Interviewer: The binder covers a patch of loops, strand and helix on a NifB/NifX family molybdenum-iron cluster-binding protein from Desulfobulbus.

The target is: MKIAFTVAGTDMSAAIDPRFGRCFGFLIYNLDDDTFAMHENKNREAAHGAGIQSAESLVRSGAQAVITGQCGPKAFQVLRTAGIKIFATTATGVADALTLYRQGRLPEISAPHAQGRGR

The starting nanobody is: QVQLQESGGGLVQAGGSLRLSCAASGRTTIPHIMGWFRQAPGKEREFVTAISQGGGRTNYADSVKGRFTISRDNAKNTAYLQMNSLKPEDTAVYYCAGGWGNTLTRESEVQYWGQGTQVTVSS

A model of the two together, with the target as the first chain:
Amino acid sequence: MKIAFTVAGTDMSAAIDPRFGRCFGFLIYNLDDDTFAMHENKNREAAHGAGIQSAESLVRSGAQAVITGQCGPKAFQVLRTAGIKIFATTATGVADALTLYRQGRLPEISAPHAQGRGR
Amino acid sequence: QVQLQESGGGLVQAGGSLRLSCAASGRTTIPHIMGWFRQAPGKEREFVTAISQGGGRTNYADSVKGRFTISRDNAKNTAYLQMNSLKPEDTAVYYCAGGWGNTLTRESEVQYWGQGTQVTVSS
């Protein structure tokens, strides 16, 4: 089973990137063997549709869930249609978020967040 | 920074057992992979064993397979090395090691080292 984290770094020491569509990258974690692969998000600088394009890239990765801070409405629709579960985290690091996910302590997102979360 | 601190080393007769502990502390989370290397007198430091965060992957050097068992308790931020059927060739300083990558089988992959604990196996 593969899951994805939105990250600001390249290995398990990375911080969580709370943005889905414009995150720095995706860390695809294999829960069966505890290996991972990091993919830079080339869609983060898209003029339009970063959320949709990022979600489509994630669907192609084979991940069955994504752990992120928030998810905009267009990305949410793409992920939900593909059957990808979306979990919210406030953890600062990927390793901590993975621990919380394994413990079942991350809430599943049932509704989208506003695009480009206001400050 | 992560700090690693070993305990449990000592003198034991051949055929005996020891259990080493490695406690991780610091401002960051415990390393994704924890493990052990050892250095016998006059030899290069060599890989012994490693375990991933979820325990989904364990690796053992061929020389210790079947005799040594690695485990970790993430709630206590501690890794354990159970060493059974000890032989005089197991005599070495044992170093706890930690890293954030996919593997921890070579020194170049180690980002954090413990200070080492002496294990001496008498014949």

What lies in that patch?

Designer: Numbering each chain sequentially, the target offers an acidic loop running into a strand (Asp32 to Phe36), neighboring Tyr29, another loop (Asp11 to Ser13) and a helix (Ala95 to Arg102). None of these binders has been made or tested; structures and outcomes alike are computed. Each mutant is compared with the parent, the best design so far.

Interviewer: Take Gly55Glu/Gly101Gln. The binder's Gly55 backbone hydrogen-bonds to target Asp34, while Gly101 grazes target Phe36. What does this pair do to predicted affinity?

Designer: Lowers it. Gln101 reaches target Ala37, but Glu55 has no lasting contact. A negative charge beside an acidic loop may be unwelcome, though neither swap is isolated.

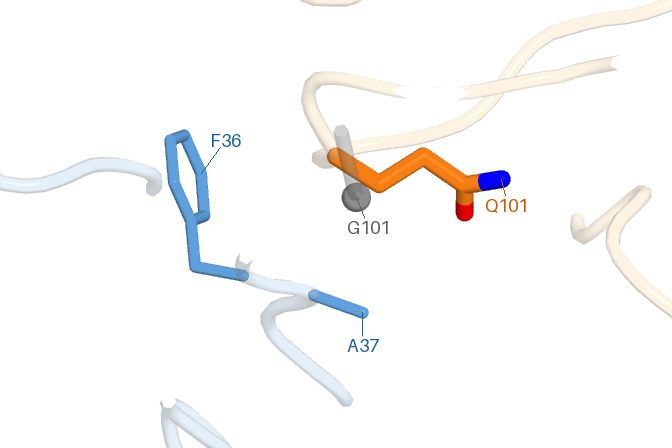
Gly101Gln near target Phe36 and Ala37, the old binder overlaid on the new pose, with old side chains gray, new orange and target residues blue. Throughout, dashed lines are the polar contacts of just the one model drawn; the text follows the consensus of the predictions, so the two can differ.

Interviewer: Does Gly101Pro, at that glycine skimming target Phe36, reduce predicted affinity?

Designer: Yes, sharply. Proline also skims Phe36, but the binder's Trp100, while gaining target Ala95, loses its backbone hydrogen bond to target Met12. Proline's rigid ring probably distorts CDR3.

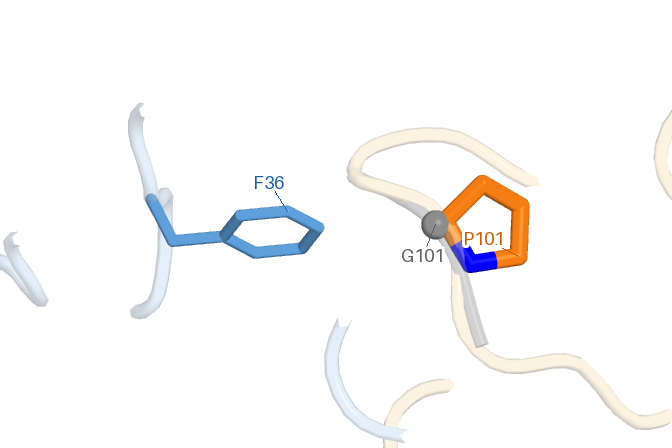
Gly101Pro with target Phe36.

Interviewer: Binder Trp100 makes that backbone bond and rests against target Met12 and Ser13. Does Trp100Lys compromise modelled binding?

Designer: Yes, severely. Lysine keeps the bond and touches target Asp11 and Ser13, but no longer packs against Met12. A flexible, charged chain seems a poor substitute for a broad ring.

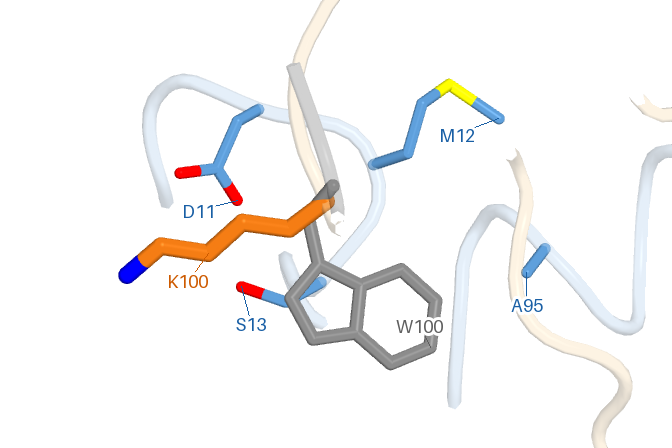
Trp100Lys with target Asp11, Met12, Ser13 and Ala95.

Interviewer: Binder His32 lies against target Met12 and Tyr29 and hydrogen-bonds to the Asp34 backbone; Gly101 brushes Phe36. What does His32Ile/Gly101Ile do to expected affinity?

Designer: Lowers it greatly. No reliable binding arrangement emerges, so contacts cannot explain it. Either branched side chain might fit badly.

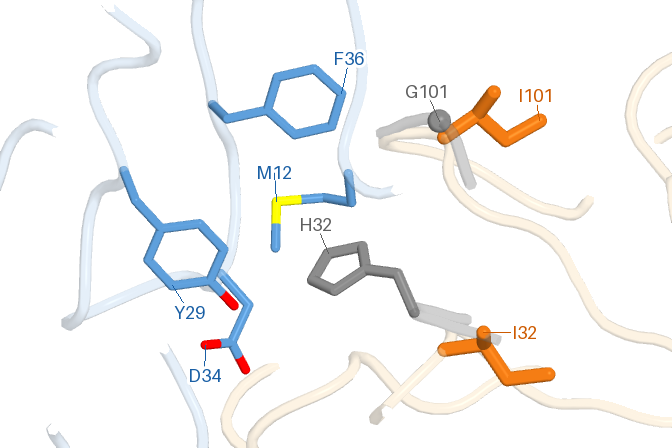
His32Ile/Gly101Ile with target Met12, Tyr29, Asp34 and Phe36.

Interviewer: Does Gly101Tyr, again replacing that light touch on target Phe36, reduce predicted affinity?

Designer: No, it seems steady, and the parent stays. Tyrosine reaches target Asp11, with small gains and losses elsewhere. There appears to be room here for a large side chain, but little reward.

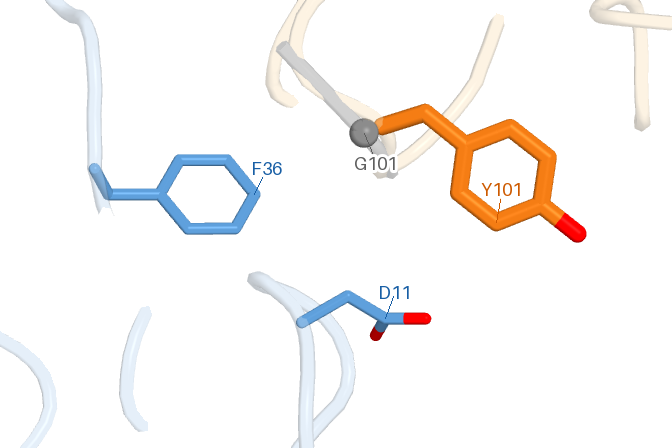
Gly101Tyr with target Asp11 and Phe36.

Interviewer: Does Trp100Leu, replacing the ring against target Met12 and Ser13, compromise modelled binding?

Designer: Yes, though less than lysine does. Leucine keeps both neighbors and the backbone bond. It is hydrophobic like tryptophan, but presumably buries less surface.

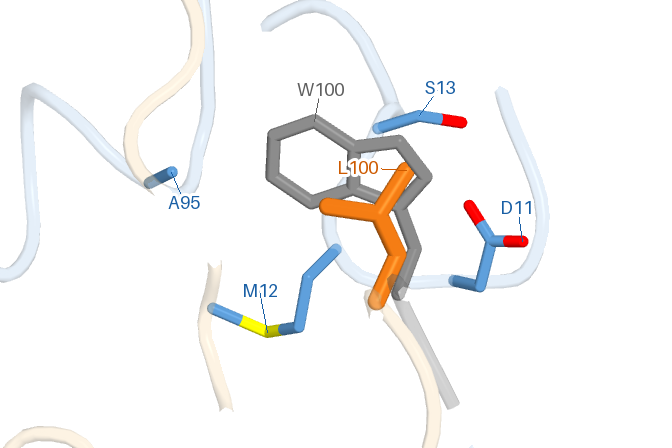
Trp100Leu with target Asp11, Met12, Ser13 and Ala95.

Interviewer: Binder Arg57 touches target Asp33 and Thr35, and Asn102 touches Thr35 and Phe36. They hydrogen-bond to the backbones of Asp33 and Phe36, respectively. What does Arg57Tyr/Asn102Pro do to predicted affinity?

Designer: Lowers it. Tyrosine only brushes Asp33 and Asp34, while proline still meets Phe36. Both hydrogen bonds disappear, and either loss could matter.

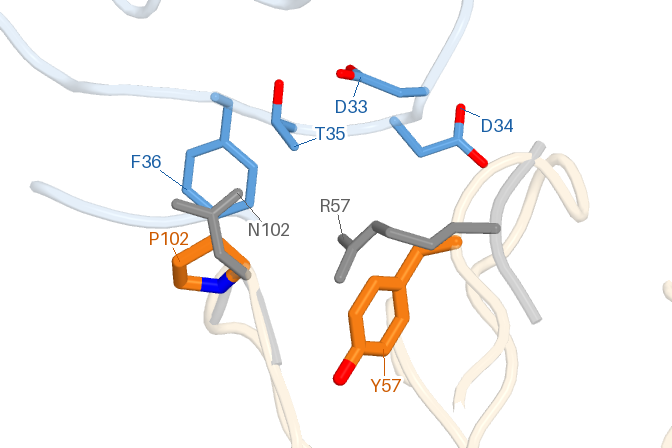
Arg57Tyr/Asn102Pro with target Asp33, Asp34, Thr35 and Phe36.

Interviewer: Binder Gly56 bonds through its backbone to target Asp34. Does Gly56Gln reduce expected affinity?

Designer: No, it seems to increase, and this mutant becomes the parent. Glutamine keeps the bond and lies along target Asp32, Asp33 and Asp34. A long polar side chain likely adds contact that glycine cannot offer.

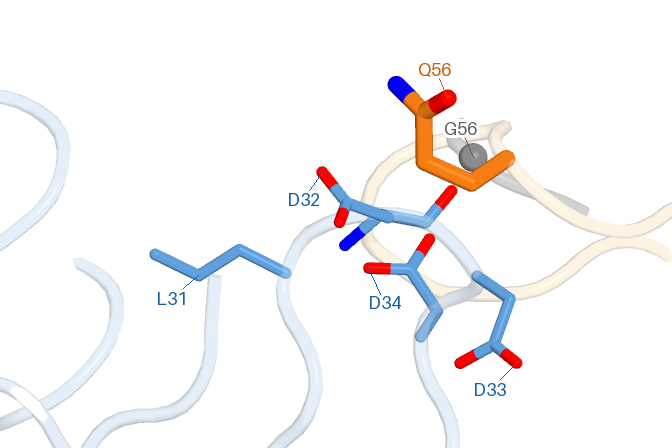
Gly56Gln with target Leu31, Asp32, Asp33 and Asp34.

Interviewer: Binder Gly54 also bonds through its backbone to target Asp34, and Asn102 holds the strand at Thr35 and Phe36. Does Gly54Leu/Asn102Ser compromise modelled binding?

Designer: Yes. Leucine keeps its bond and adds contact with target Asp34, Leu98 and Arg102, but serine only grazes Phe36, without a hydrogen bond. Binder His32 also loses its bond to Asp34. These losses may outweigh the gains, but I cannot separate the swaps.

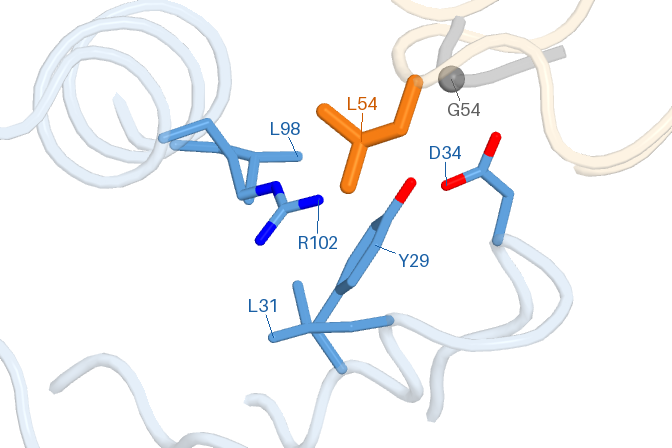
Gly54Leu with target Tyr29, Leu31, Asp34, Leu98 and Arg102.

Interviewer: Binder Pro31 has no persistent contact with the target. What does Pro31Ile do to predicted affinity?

Designer: Raises it, giving a new parent. Isoleucine makes no lasting contact either, but binder Thr29, Ile30 and His32 gain target Thr99, Ser13 and Phe36, respectively, while binder Gln53 loses its bond to Thr99. Removing proline may let CDR1 settle better.

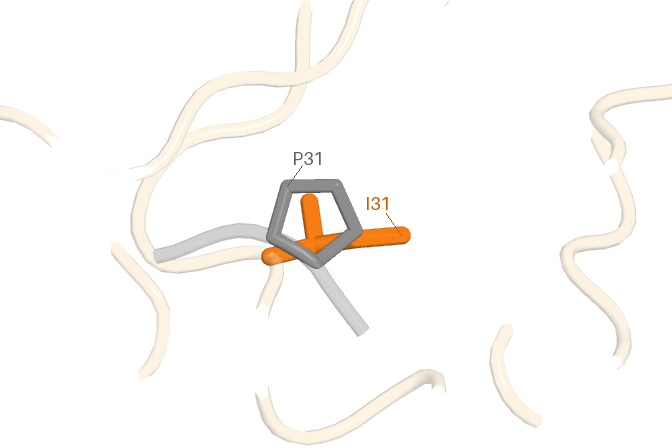
Pro31Ile, with no target residue close enough to draw.

Interviewer: Binder His32 now touches target Met12, Tyr29, Asp34 and Phe36, bonding to the Asp34 backbone, and Gln56 lines the acidic loop. Does His32Phe/Gln56Arg reduce expected affinity?

Designer: No, it seems to rise, and both swaps carry forward. Phenylalanine gives up Asp34 but keeps the other, more hydrophobic neighbors, which should suit its ring. Arginine retains glutamine's contacts and brings positive charge near the aspartates, though no salt bridge appears. Either could be responsible.

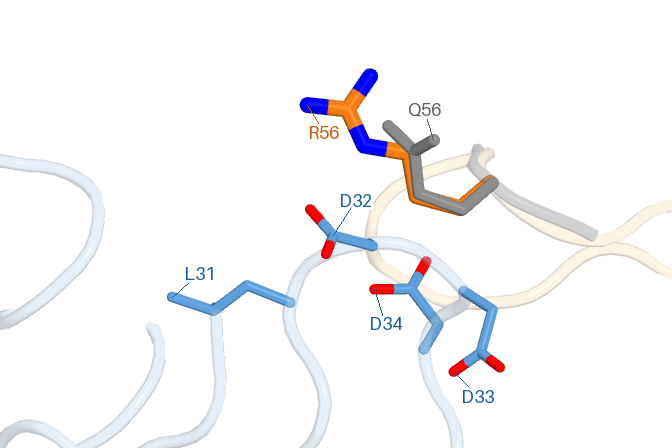
Gln56Arg with target Leu31, Asp32, Asp33 and Asp34.

Interviewer: Binder Ile30 brushes target Ala95 and Thr99, while Trp100 now covers Met12, Ser13 and Ala95. Does Ile30Trp/Trp100Leu compromise modelled binding?

Designer: Yes, heavily. Trp30 finds no stable partner, and Leu100 keeps only Ser13, losing the Met12 backbone bond. Leucine alone is unfavorable in the starting design, so it probably contributes.

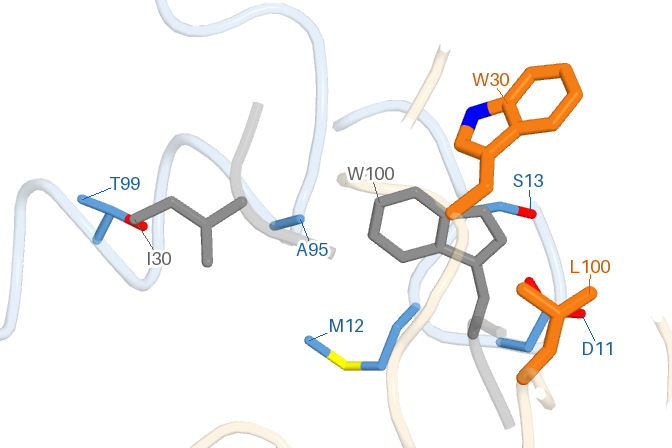
Ile30Trp/Trp100Leu with target Asp11, Met12, Ser13, Ala95 and Thr99.

Interviewer: With Trp100 in that same seat and Gly101 skimming target Asp11 and Phe36, what does Trp100Asn/Gly101Ala do to predicted affinity?

Designer: Lowers it substantially. Alanine's contacts resemble glycine's. Asparagine keeps Met12, Ser13 and the backbone bond but loses Ala95, and binder Thr29 loses a hydrogen bond to target Asp96. The missing ring is my suspect, though alanine may contribute.

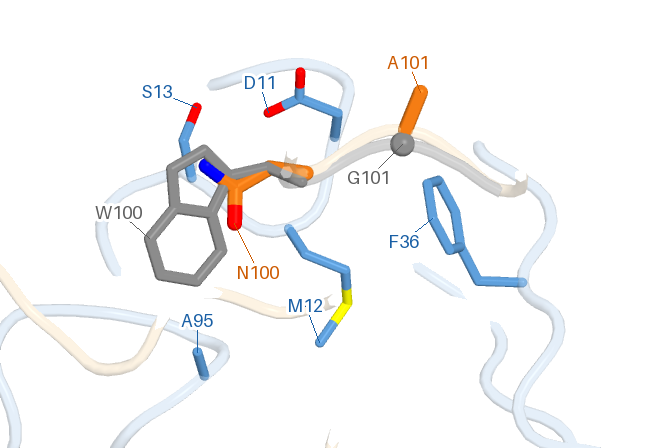
Trp100Asn/Gly101Ala with target Asp11, Met12, Ser13, Phe36 and Ala95.

Interviewer: Binder Ile30 sits lightly by the target helix, and Arg57 bonds to the backbones of target Asp33 and Asp34 while touching Thr35. Does Ile30Arg/Arg57Val reduce expected affinity?

Designer: Yes, steeply. Arg30 just brushes target Ser13, valine has no lasting contact, and binder Gly55 loses its bond to Asp34. CDR2's hold likely loosens without arginine's reach, though both swaps may matter.

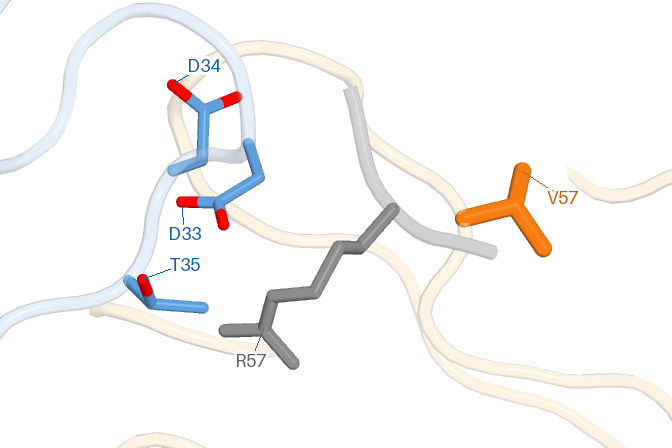
Arg57Val with target Asp33, Asp34 and Thr35.

Interviewer: Binder Ile33 has no regular partner on the target. Does Ile33Leu compromise modelled binding?

Designer: No, it roughly matches the parent, which stays. Leucine also lacks a partner, though binder Gln53 regains its bond to target Thr99. So conservative a swap probably changes little.

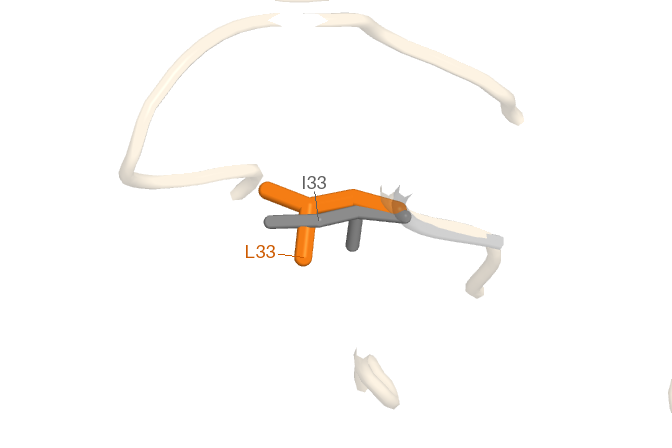
Ile33Leu, with no target residue near enough to show.

Interviewer: Binder Ser52 touches and hydrogen-bonds to target Asp34, and Asn102 bonds to the backbone of target Phe36. What does Ser52His/Asn102Phe do to predicted affinity?

Designer: Lowers it drastically. The binder's placement becomes uncertain, leaving no trustworthy contacts. Rings might crowd either spot where a small polar residue fits.

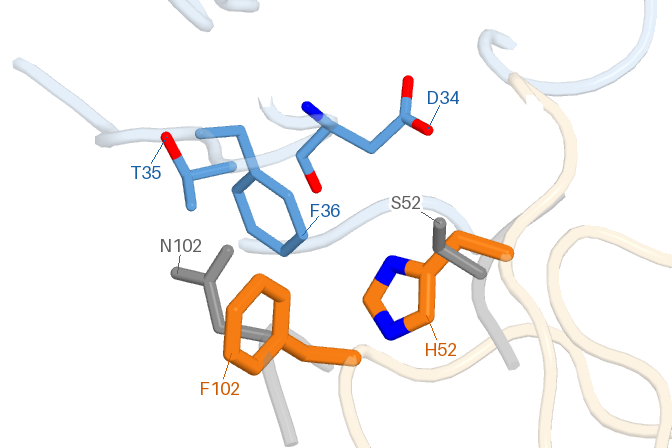
Ser52His/Asn102Phe with target Asp34, Thr35 and Phe36.

Interviewer: Binder Phe32 nestles against target Met12, Tyr29 and Phe36, and Trp100 against Met12, Ser13 and Ala95. Does Phe32Tyr/Trp100Arg reduce expected affinity?

Designer: Yes, markedly. Tyrosine adds hydrogen bonds to target Tyr29 and the Asp34 backbone. Arginine forms a salt bridge with target Asp11 and bonds to Ser13, but abandons Met12. The new polar contacts apparently cannot replace tryptophan's fit, although tyrosine may also cost something.

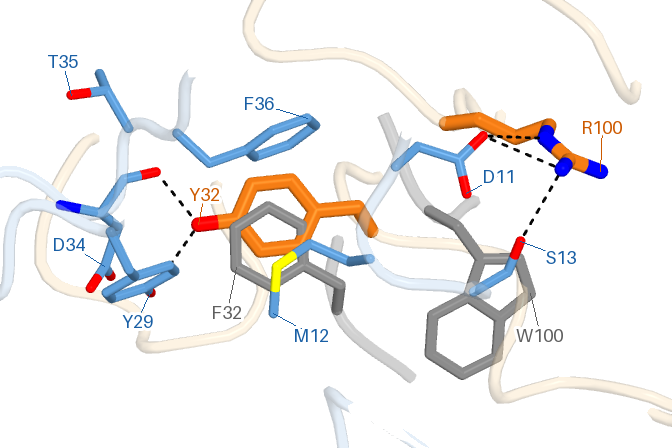
Phe32Tyr/Trp100Arg with target Asp11, Met12, Ser13, Tyr29, Asp34, Thr35 and Phe36.

Interviewer: With Phe32 in that same cluster and Asn102 bonded to the target's Phe36 backbone, does Phe32Tyr/Asn102Tyr compromise modelled binding?

Designer: Yes, considerably. Tyr32 keeps its neighbors and bonds to the Asp34 backbone. Tyr102 lies against target Thr35 and Phe36 without asparagine's bond, and binder Arg57 loses its bonds to the target backbone. Those losses may explain it, but neither swap stands alone.

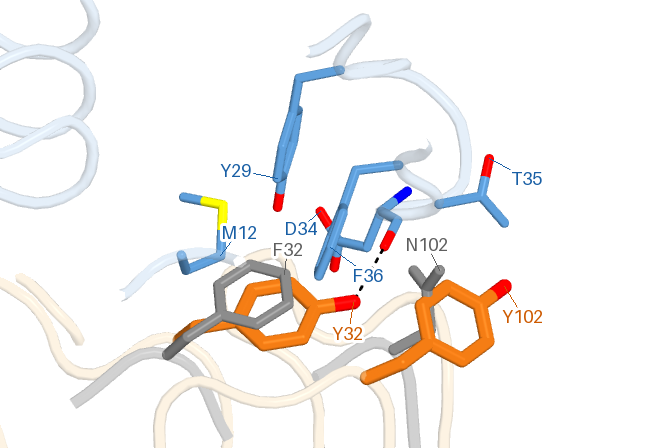
Phe32Tyr/Asn102Tyr with target Met12, Tyr29, Asp34, Thr35 and Phe36.

Interviewer: Which design comes out best overall?

Designer: The one carrying Pro31Ile/His32Phe/Gly56Arg, predicted to bind far better than the start, with a confidently modelled interface.

Its sequence is: QVQLQESGGGLVQAGGSLRLSCAASGRTTIIFIMGWFRQAPGKEREFVTAISQGGRRTNYADSVKGRFTISRDNAKNTAYLQMNSLKPEDTAVYYCAGGWGNTLTRESEVQYWGQGTQVTVSS

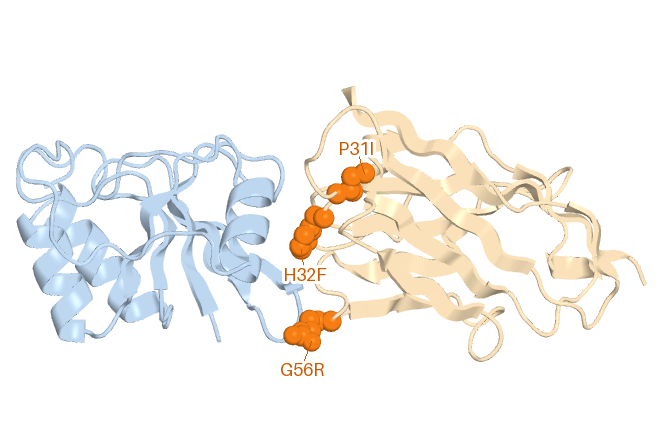
The final complex, target pale blue and binder pale orange, with side chains that differ from the start as orange spheres.

Interviewer: What does this target want from a binder?

Designer: The predictions favor aromatic rings around the target's Met12. Binder Trp100 has the firmest support, since every mutant replacing it fares worse. Binder Phe32 fits against target Met12, Tyr29 and Phe36, though its benefit is inseparable from Arg56's.

At the acidic loop, they favor hydrogen-bond donors: binder Ser52 and the backbone of positions 54 to 56 gather around target Asp34, with a long polar or positive side chain at 56 and arginine at 57. Binder Asn102 bonds to the target strand and Thr29 to the helix at Asp96. At binder position 31, isoleucine is preferred to proline, probably indirectly.

They argue against proline at binder position 101 and smaller or charged residues at 100. Less certainly, because the evidence comes from paired swaps, they discourage glutamate at 55, tyrosine or isoleucine at 32, and giving up the hydrogen bonds of Ser52, Arg57 or Asn102.